The target is the bacterial UPF0251 protein BWY34_00285, or possibly one domain of it.

Target sequence: MLLEKKKRLLGSKMKKSSNFVLLDFKIMARPRRFKRICFNPSVDYFKPRGIPLNSLKVVELSFEEMETLRLKDVRKMDQIDAAKEMNTSQSTFQRILSSAREKVSFALVNGYAIKIIKE

Its site is a largely helical surface, joined by strands and loops, with both hydrophobic and charged side chains. The binder is a 69-residue, two-helix minibinder.

Starting sequence: GDDDDDDEDDWKYMGEAFQAMYDAAAAIKAEADDDDDDGDGDPQKKLQKKMYKAMDKAWDKVWKKARKS

Nothing here is assayed: structures and effects on binding are all a model's predictions. Each candidate mutates the baseline, the best design so far. Mutated residues are the binder's, and the partners they touch are the target's.

## Candidate 1

Problem: Asp10 pairs with Arg70, Gln19 touches Arg49, and Tyr22 nestles among Phe46, Pro48 and Leu108, hydrogen-bonding to the Tyr112 and Ile114 backbone. What follows from Asp10 to Gly, Gln19 to Val and Tyr22 to Lys?

Solution: The candidate comes out far behind in the prediction, with no reliable placement. Trading a well-packed ring for a charge probably contributes.

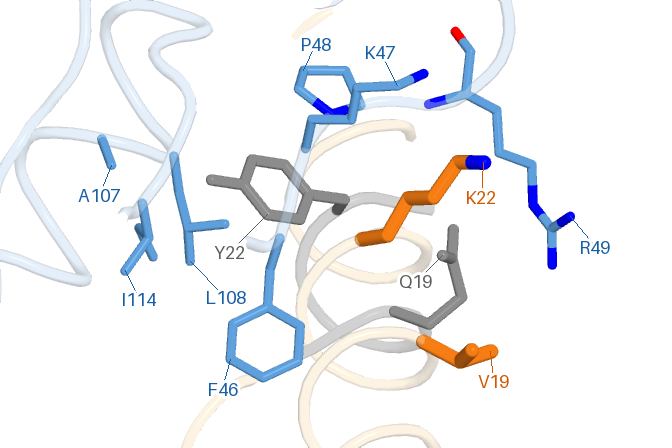
Tyr22 to Lys and Gln19 to Val overlaid on the baseline pose near Phe46 and Arg49, with old side chains gray, new ones orange and target residues blue. Each close-up shows one of several predicted models, with close polar atoms joined by dashes; the text follows the consensus of the predictions, so the two can differ.

## Candidate 2

Problem: Asp4 has no steady partner, Met55 lies against Arg101, Val104, Ser105 and Leu108, and Asp60 grazes Lys76. What about Asp4 to Gln, Met55 to Phe and Asp60 to Tyr?

Solution: This one comes out behind. Phe55 keeps only Leu108, suggesting that a rigid ring fits less well than flexible methionine.

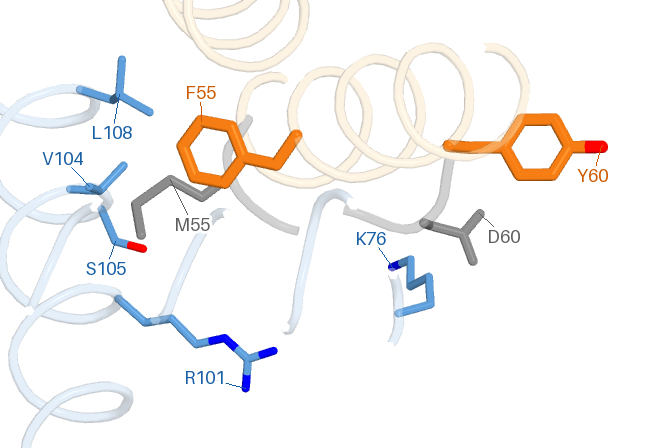
Met55 to Phe and Asp60 to Tyr, with target Lys76 and Leu108.

## Candidate 3

Problem: Trp11 touches Met66; Phe18 meets Phe46, Met66, Val104 and Ile114; Met51 covers Leu108 and Val109. How do Trp11 to Tyr, Phe18 to Met and Met51 to Val fare?

Solution: They come out about level, so the baseline stays. Tyr11 adds a hydrogen bond to Glu67, Met18 keeps Phe46 and Ile114, and Val51 retains both partners. Gains and losses may cancel.

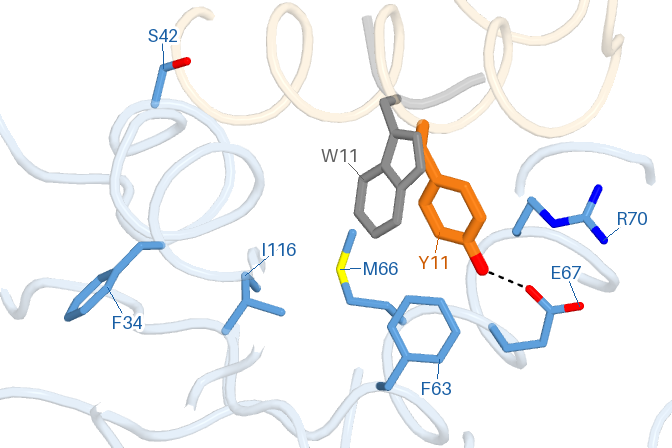
Trp11 to Tyr, with target Met66, Glu67 and Arg70.

## Candidate 4

Problem: Trp11 rests on Met66, Lys29 hydrogen-bonds to the Leu108 and Val109 backbone, and Trp63 touches Lys76. Where do Trp11 to Tyr, Lys29 to His and Trp63 to Tyr lead?

Solution: The prediction puts them ahead, and all three enter the baseline. Tyr11 bonds to Glu67 and touches Arg70, His29 preserves the backbone bonds, and Tyr63 adds Arg75. Tyrosines may suit this charged edge, though no mutation is isolated.

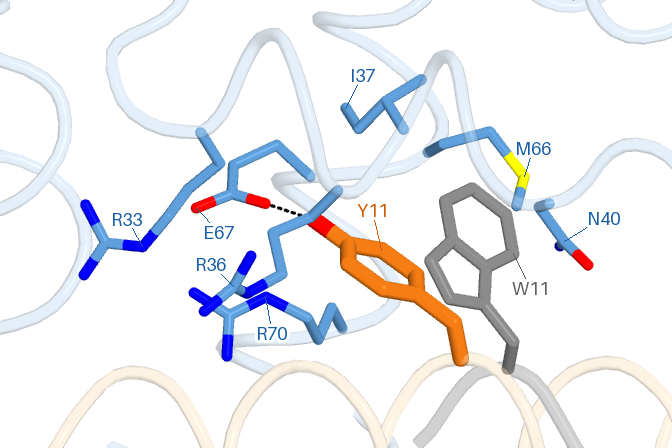
Trp11 to Tyr beside target Met66, Glu67 and Arg70.

## Candidate 5

Problem: Phe18 and Met51 meet hydrophobic partners, while Trp59 lies against Leu69 and Val74 and hydrogen-bonds to Asp73. What happens with Phe18 to Lys, Met51 to Gln and Trp59 to Leu?

Solution: The design falls far behind, its pose uncertain. Lost hydrophobic packing is a likely cause.

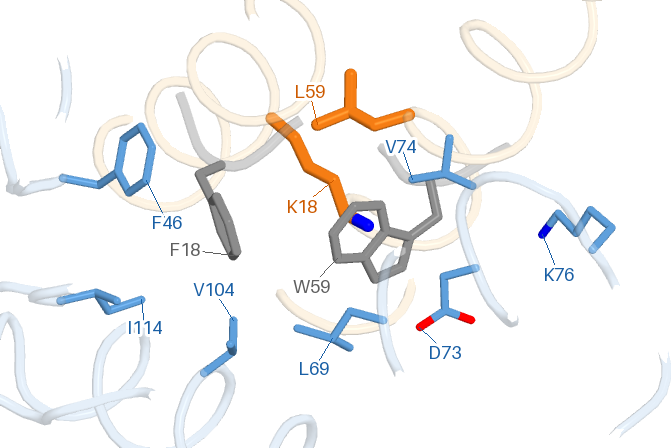
Phe18 to Lys and Trp59 to Leu overlaid on the baseline pose near Phe46 and Asp73.

## Candidate 6

Problem: Gln44 grazes Val109 and Asn110, Met51 covers Leu108 and Val109, and Tyr52 touches Ser105. What of Gln44 to Glu, Met51 to Gln and Tyr52 to Phe?

Solution: They come out far behind. Phe52 keeps Ser105, but Gln51 loses Leu108, as do binder Ala25 and His29. Polar glutamine may unsettle this patch.

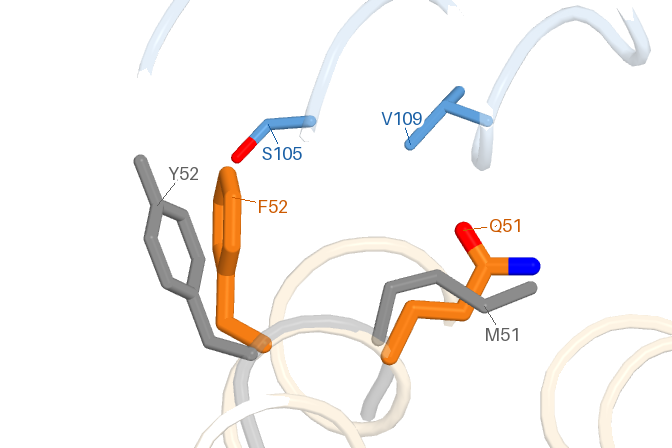
Met51 to Gln and Tyr52 to Phe near Ser105 and Val109, with the baseline overlaid on the new pose.

## Candidate 7

Problem: Phe18 occupies the Phe46 patch, Gln19 touches Arg49, and Tyr52 meets Ser105. How about Phe18 to Met, Gln19 to Asn and Tyr52 to Arg?

Solution: The prediction hardly moves, and the baseline stands. Asn19 and Arg52 only graze the target, while Met18 holds Phe46 and Val104, apparently enough packing.

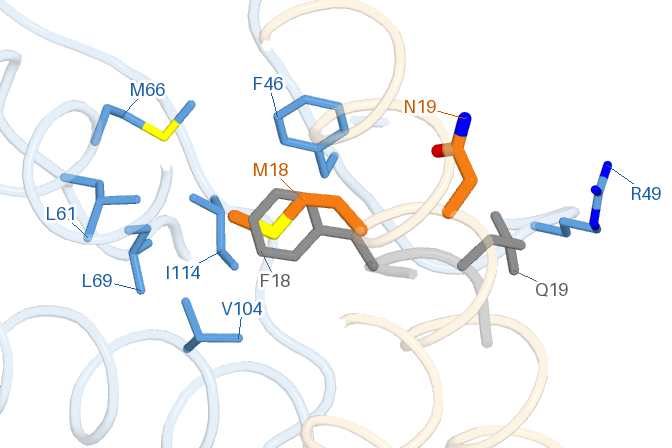
Phe18 to Met and Gln19 to Asn, with target Phe46, Arg49 and Val104.

## Candidate 8

Problem: Glu8 lacks a steady partner, Asp23 pairs with Arg49, and Trp59 bonds to Asp73. What do Glu8 to Thr, Asp23 to Met and Trp59 to Phe do?

Solution: They land far behind, without a dependable pose. Methionine cannot form the salt bridge, nor phenylalanine the hydrogen bond; either loss could matter.

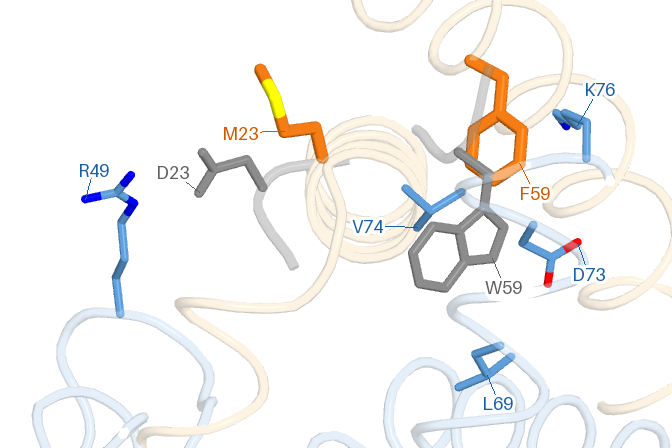
Trp59 to Phe and Asp23 to Met overlaid on the baseline pose near Asp73 and Arg49.

## Candidate 9

Problem: Tyr11 bonds to Glu67, Gln48 grazes Ser105 and Val109, and Tyr52 touches Ser105. Where do Tyr11 to Leu, Gln48 to Val and Tyr52 to Lys land?

Solution: About level, and none is kept. Leu11 finds Phe39, Val48 touches Val109 and Lys52 pairs with Glu102, perhaps offsetting the lost hydrogen bond.

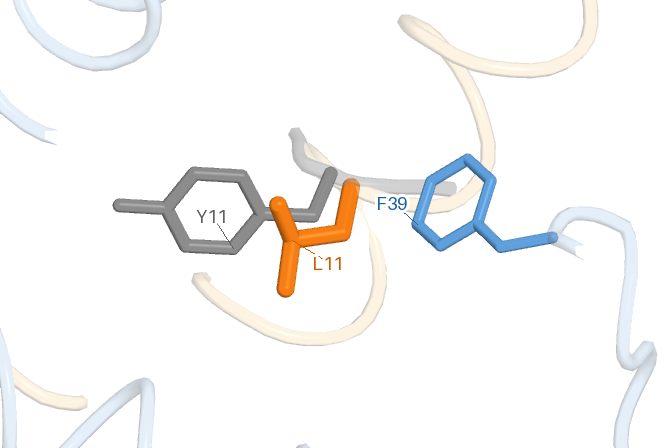
Tyr11 to Leu near Phe39, with the baseline overlaid on the new pose.

## Candidate 10

Problem: Phe18 sits in its hydrophobic patch, Leu47 touches Val109, and Tyr63 meets Arg75 and Lys76. What comes of Phe18 to Tyr, Leu47 to Ile and Tyr63 to Phe?

Solution: In the prediction they come out far behind. Tyr18 exchanges Met66 and Ile114 for Leu108, Ile47 disengages, and Phe63 swaps Arg75 for Val74. A hydroxyl may sit poorly in the nonpolar patch.

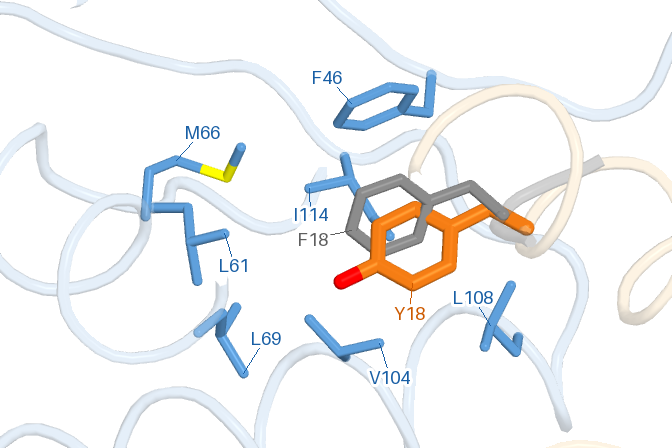
Phe18 to Tyr, with target Phe46, Val104 and Leu108.

## Candidate 11

Problem: Gly15 grazes Phe46, Ala25 rests on Leu108, and Leu47 touches Val109. What about Gly15 to Lys, Ala25 to Thr and Leu47 to Met?

Solution: This candidate trails far behind and cannot be placed reliably. Branched threonine may crowd Leu108.

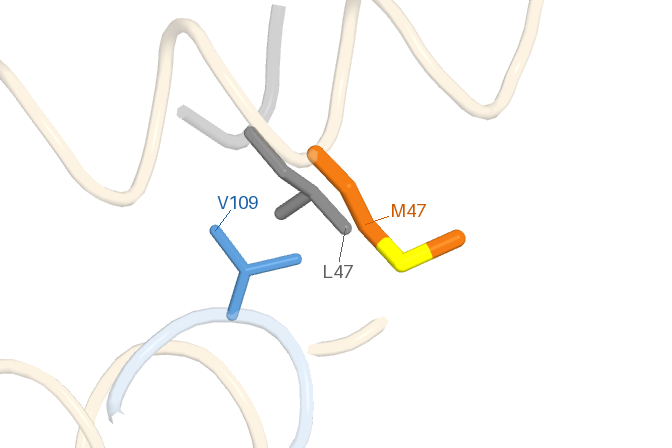
Leu47 to Met overlaid on the baseline pose near Val109.

## Candidate 12

Problem: Phe18 contacts the Phe46 patch, Ala25 meets Leu108, and Tyr52 touches Ser105. How do Phe18 to Leu, Ala25 to Phe and Tyr52 to Phe fare?

Solution: They come out far behind, with no trustworthy pose. Bulk at position 25 is again a suspect.

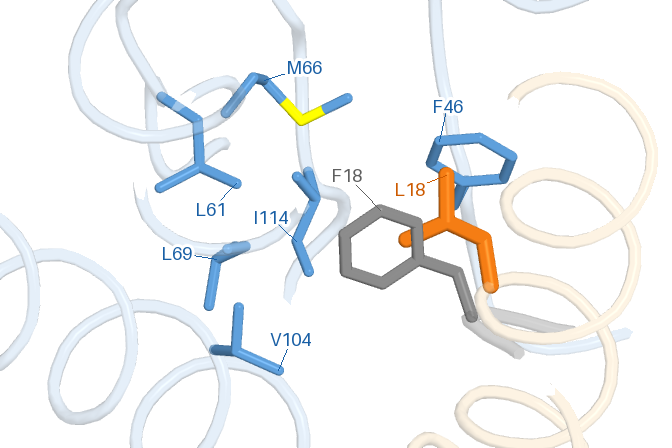
Phe18 to Leu overlaid on the baseline pose near Phe46 and Val104.

## Candidate 13

Problem: Phe18 meets the Phe46 patch, His29 bonds to the Leu108 and Val109 backbone, and Trp59 to Asp73. What follows from Phe18 to Met, His29 to Lys and Trp59 to Met?

Solution: The prediction leaves them far behind, their placement unresolved. Earlier designs accommodate Met18 and Lys29, so suspicion falls on losing Trp59.

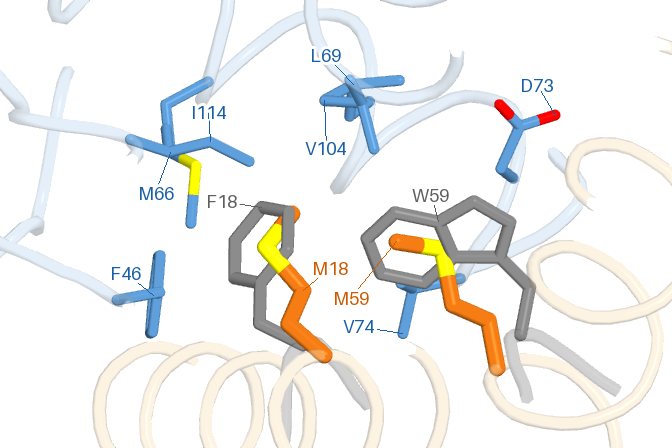
Phe18 to Met and Trp59 to Met, with target Phe46, Leu69 and Asp73.

## Candidate 14

Problem: Asp6 makes a backbone hydrogen bond to Arg75, Asp7 pairs with Arg70 and Arg75, and Gln19 touches Arg49. What happens with Asp6 to Arg, Asp7 to Ala and Gln19 to Asn?

Solution: The candidate comes out ahead and becomes the baseline. Arg6 lies against Arg75 despite their like charges, Ala7 touches Arg70, and Asn19 grazes Phe46. A new backbone bond from binder Ala66 to Arg75 may help, but the contacts do not clearly explain the gain.

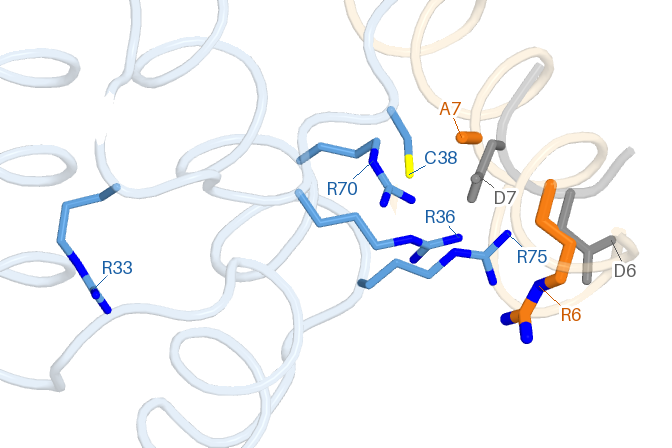
Asp7 to Ala and Asp6 to Arg, with target Arg70 and Arg75.

## Candidate 15

Problem: Met55 lies along the helix bearing target Leu108, Trp59 bonds to Asp73, and Ala66 to Arg75. Where do Met55 to Leu, Trp59 to Leu and Ala66 to Gly lead?

Solution: Far behind in the prediction. All three positions lose steady contact, and binder His29 loses its backbone bonds. The leucines may lack the necessary reach.

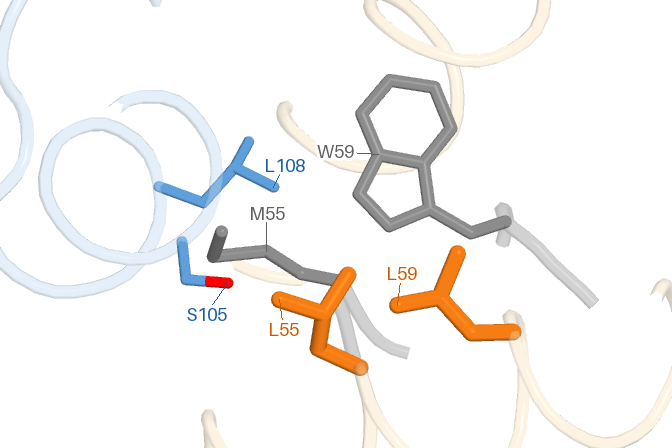
Met55 to Leu and Trp59 to Leu, with target Ser105 and Leu108 and the baseline overlaid on the new pose.

## Candidate 16

Problem: Ala25 touches Leu108, Gln48 meets Val109, and Tyr52 contacts Arg101 and Ser105. What of Ala25 to Leu, Gln48 to Leu and Tyr52 to Phe?

Solution: They finish far behind, lacking a reliable pose. Crowding at position 25 is plausible, though every candidate carrying Phe52 also trails.

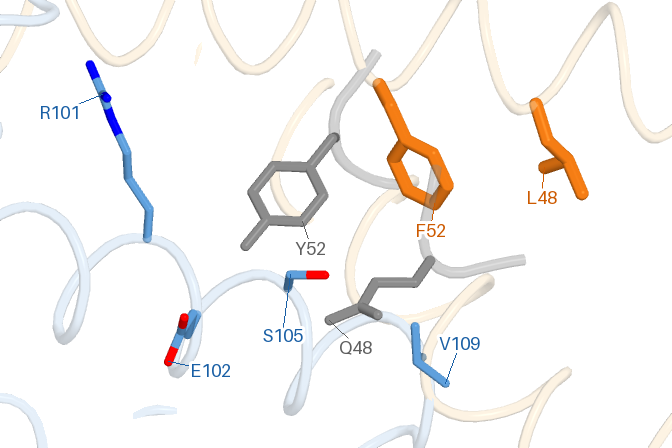
Tyr52 to Phe and Gln48 to Leu overlaid on the baseline pose near Ser105 and Val109.

## Candidate 17

Problem: His29 and Met51 engage Leu108 and Val109, while Tyr52 touches Arg101 and Ser105. What do His29 to Lys, Met51 to Val and Tyr52 to Lys do?

Solution: They come out roughly even and are not adopted. Lys29 and Val51 preserve the contacts; Lys52 has no steady partner, suggesting that packing there is dispensable.

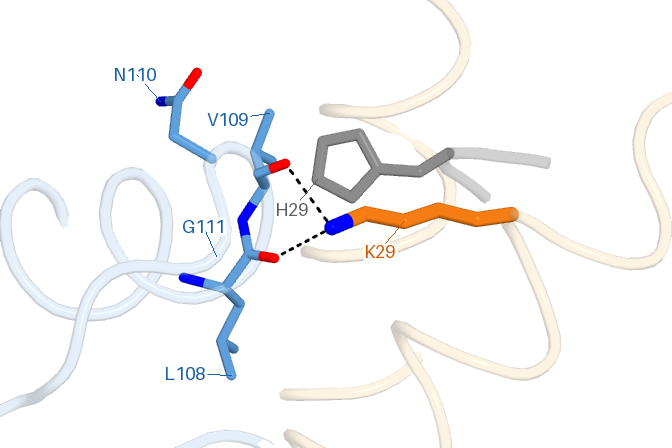
His29 to Lys, with target Leu108 and Val109.

## Candidate 18

Problem: Asp10 pairs with Arg70 and Arg75, Tyr22 bonds to the Tyr112 and Ile114 backbone, and Ala66 to Arg75. How about Asp10 to Tyr, Tyr22 to Leu and Ala66 to Tyr?

Solution: The design drops far behind, with no convincing placement. Lost salt bridges and hydrogen bonds could both contribute.

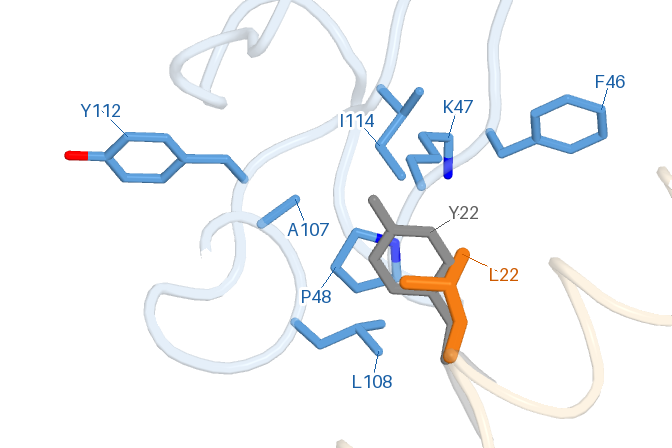
Tyr22 to Leu overlaid on the baseline pose near Phe46, Tyr112 and Ile114.

## Candidate 19

Problem: Tyr11 bonds to Glu67, Gly15 grazes Phe46, and Asp23 pairs with Arg49. What comes of Tyr11 to Lys, Gly15 to Tyr and Asp23 to Glu?

Solution: The prediction is about level, leaving the baseline in place. Lys11 bonds to the Asn40 backbone, Tyr15 bonds to Asp44, and Glu23 keeps the salt bridge. Binder Ala66 loses its bond to Arg75, perhaps cancelling the gains.

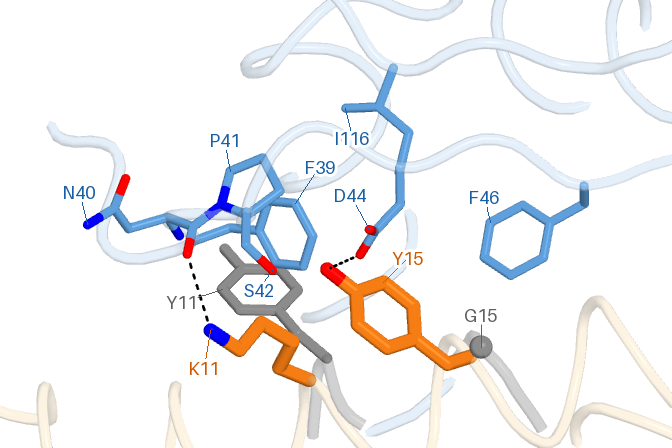
Tyr11 to Lys and Gly15 to Tyr, with target Phe39, Asn40, Asp44 and Phe46.

## What the predictions favor

Candidate 14, which also carries the mutations of candidate 4, is the best design. It comes out ahead of the start, with a confidently predicted interface.

Final sequence: GDDDDRAEDDYKYMGEAFNAMYDAAAAIHAEADDDDDDGDGDPQKKLQKKMYKAMDKAWDKVYKKARKS

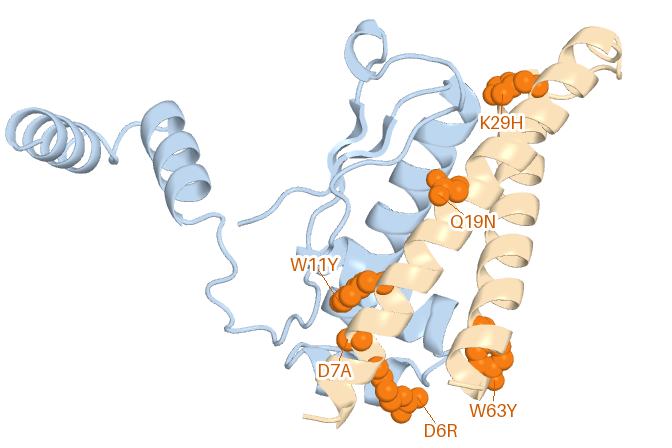
The final complex, with the target pale blue, the binder pale orange and side chains that differ from the start as orange spheres.

The predictions favor a hydrophobic binder face held by hydrogen bonds: Tyr22 reaching the target backbone, Trp59 reaching target Asp73, and histidine or lysine at 29. Between them, the binder does best with phenylalanine or methionine at 18, small alanine at 25, methionine or valine at 51, and flexible methionine at 55. Acidic side chains at 10 and 23 meet target arginines, while positions 11 and 52 accept several chemistries.

The predictions disfavor replacing Tyr22 or Trp59, enlarging Ala25, and putting polar groups at 18 or 51. Because the mutations come in groups, each preference remains an inference.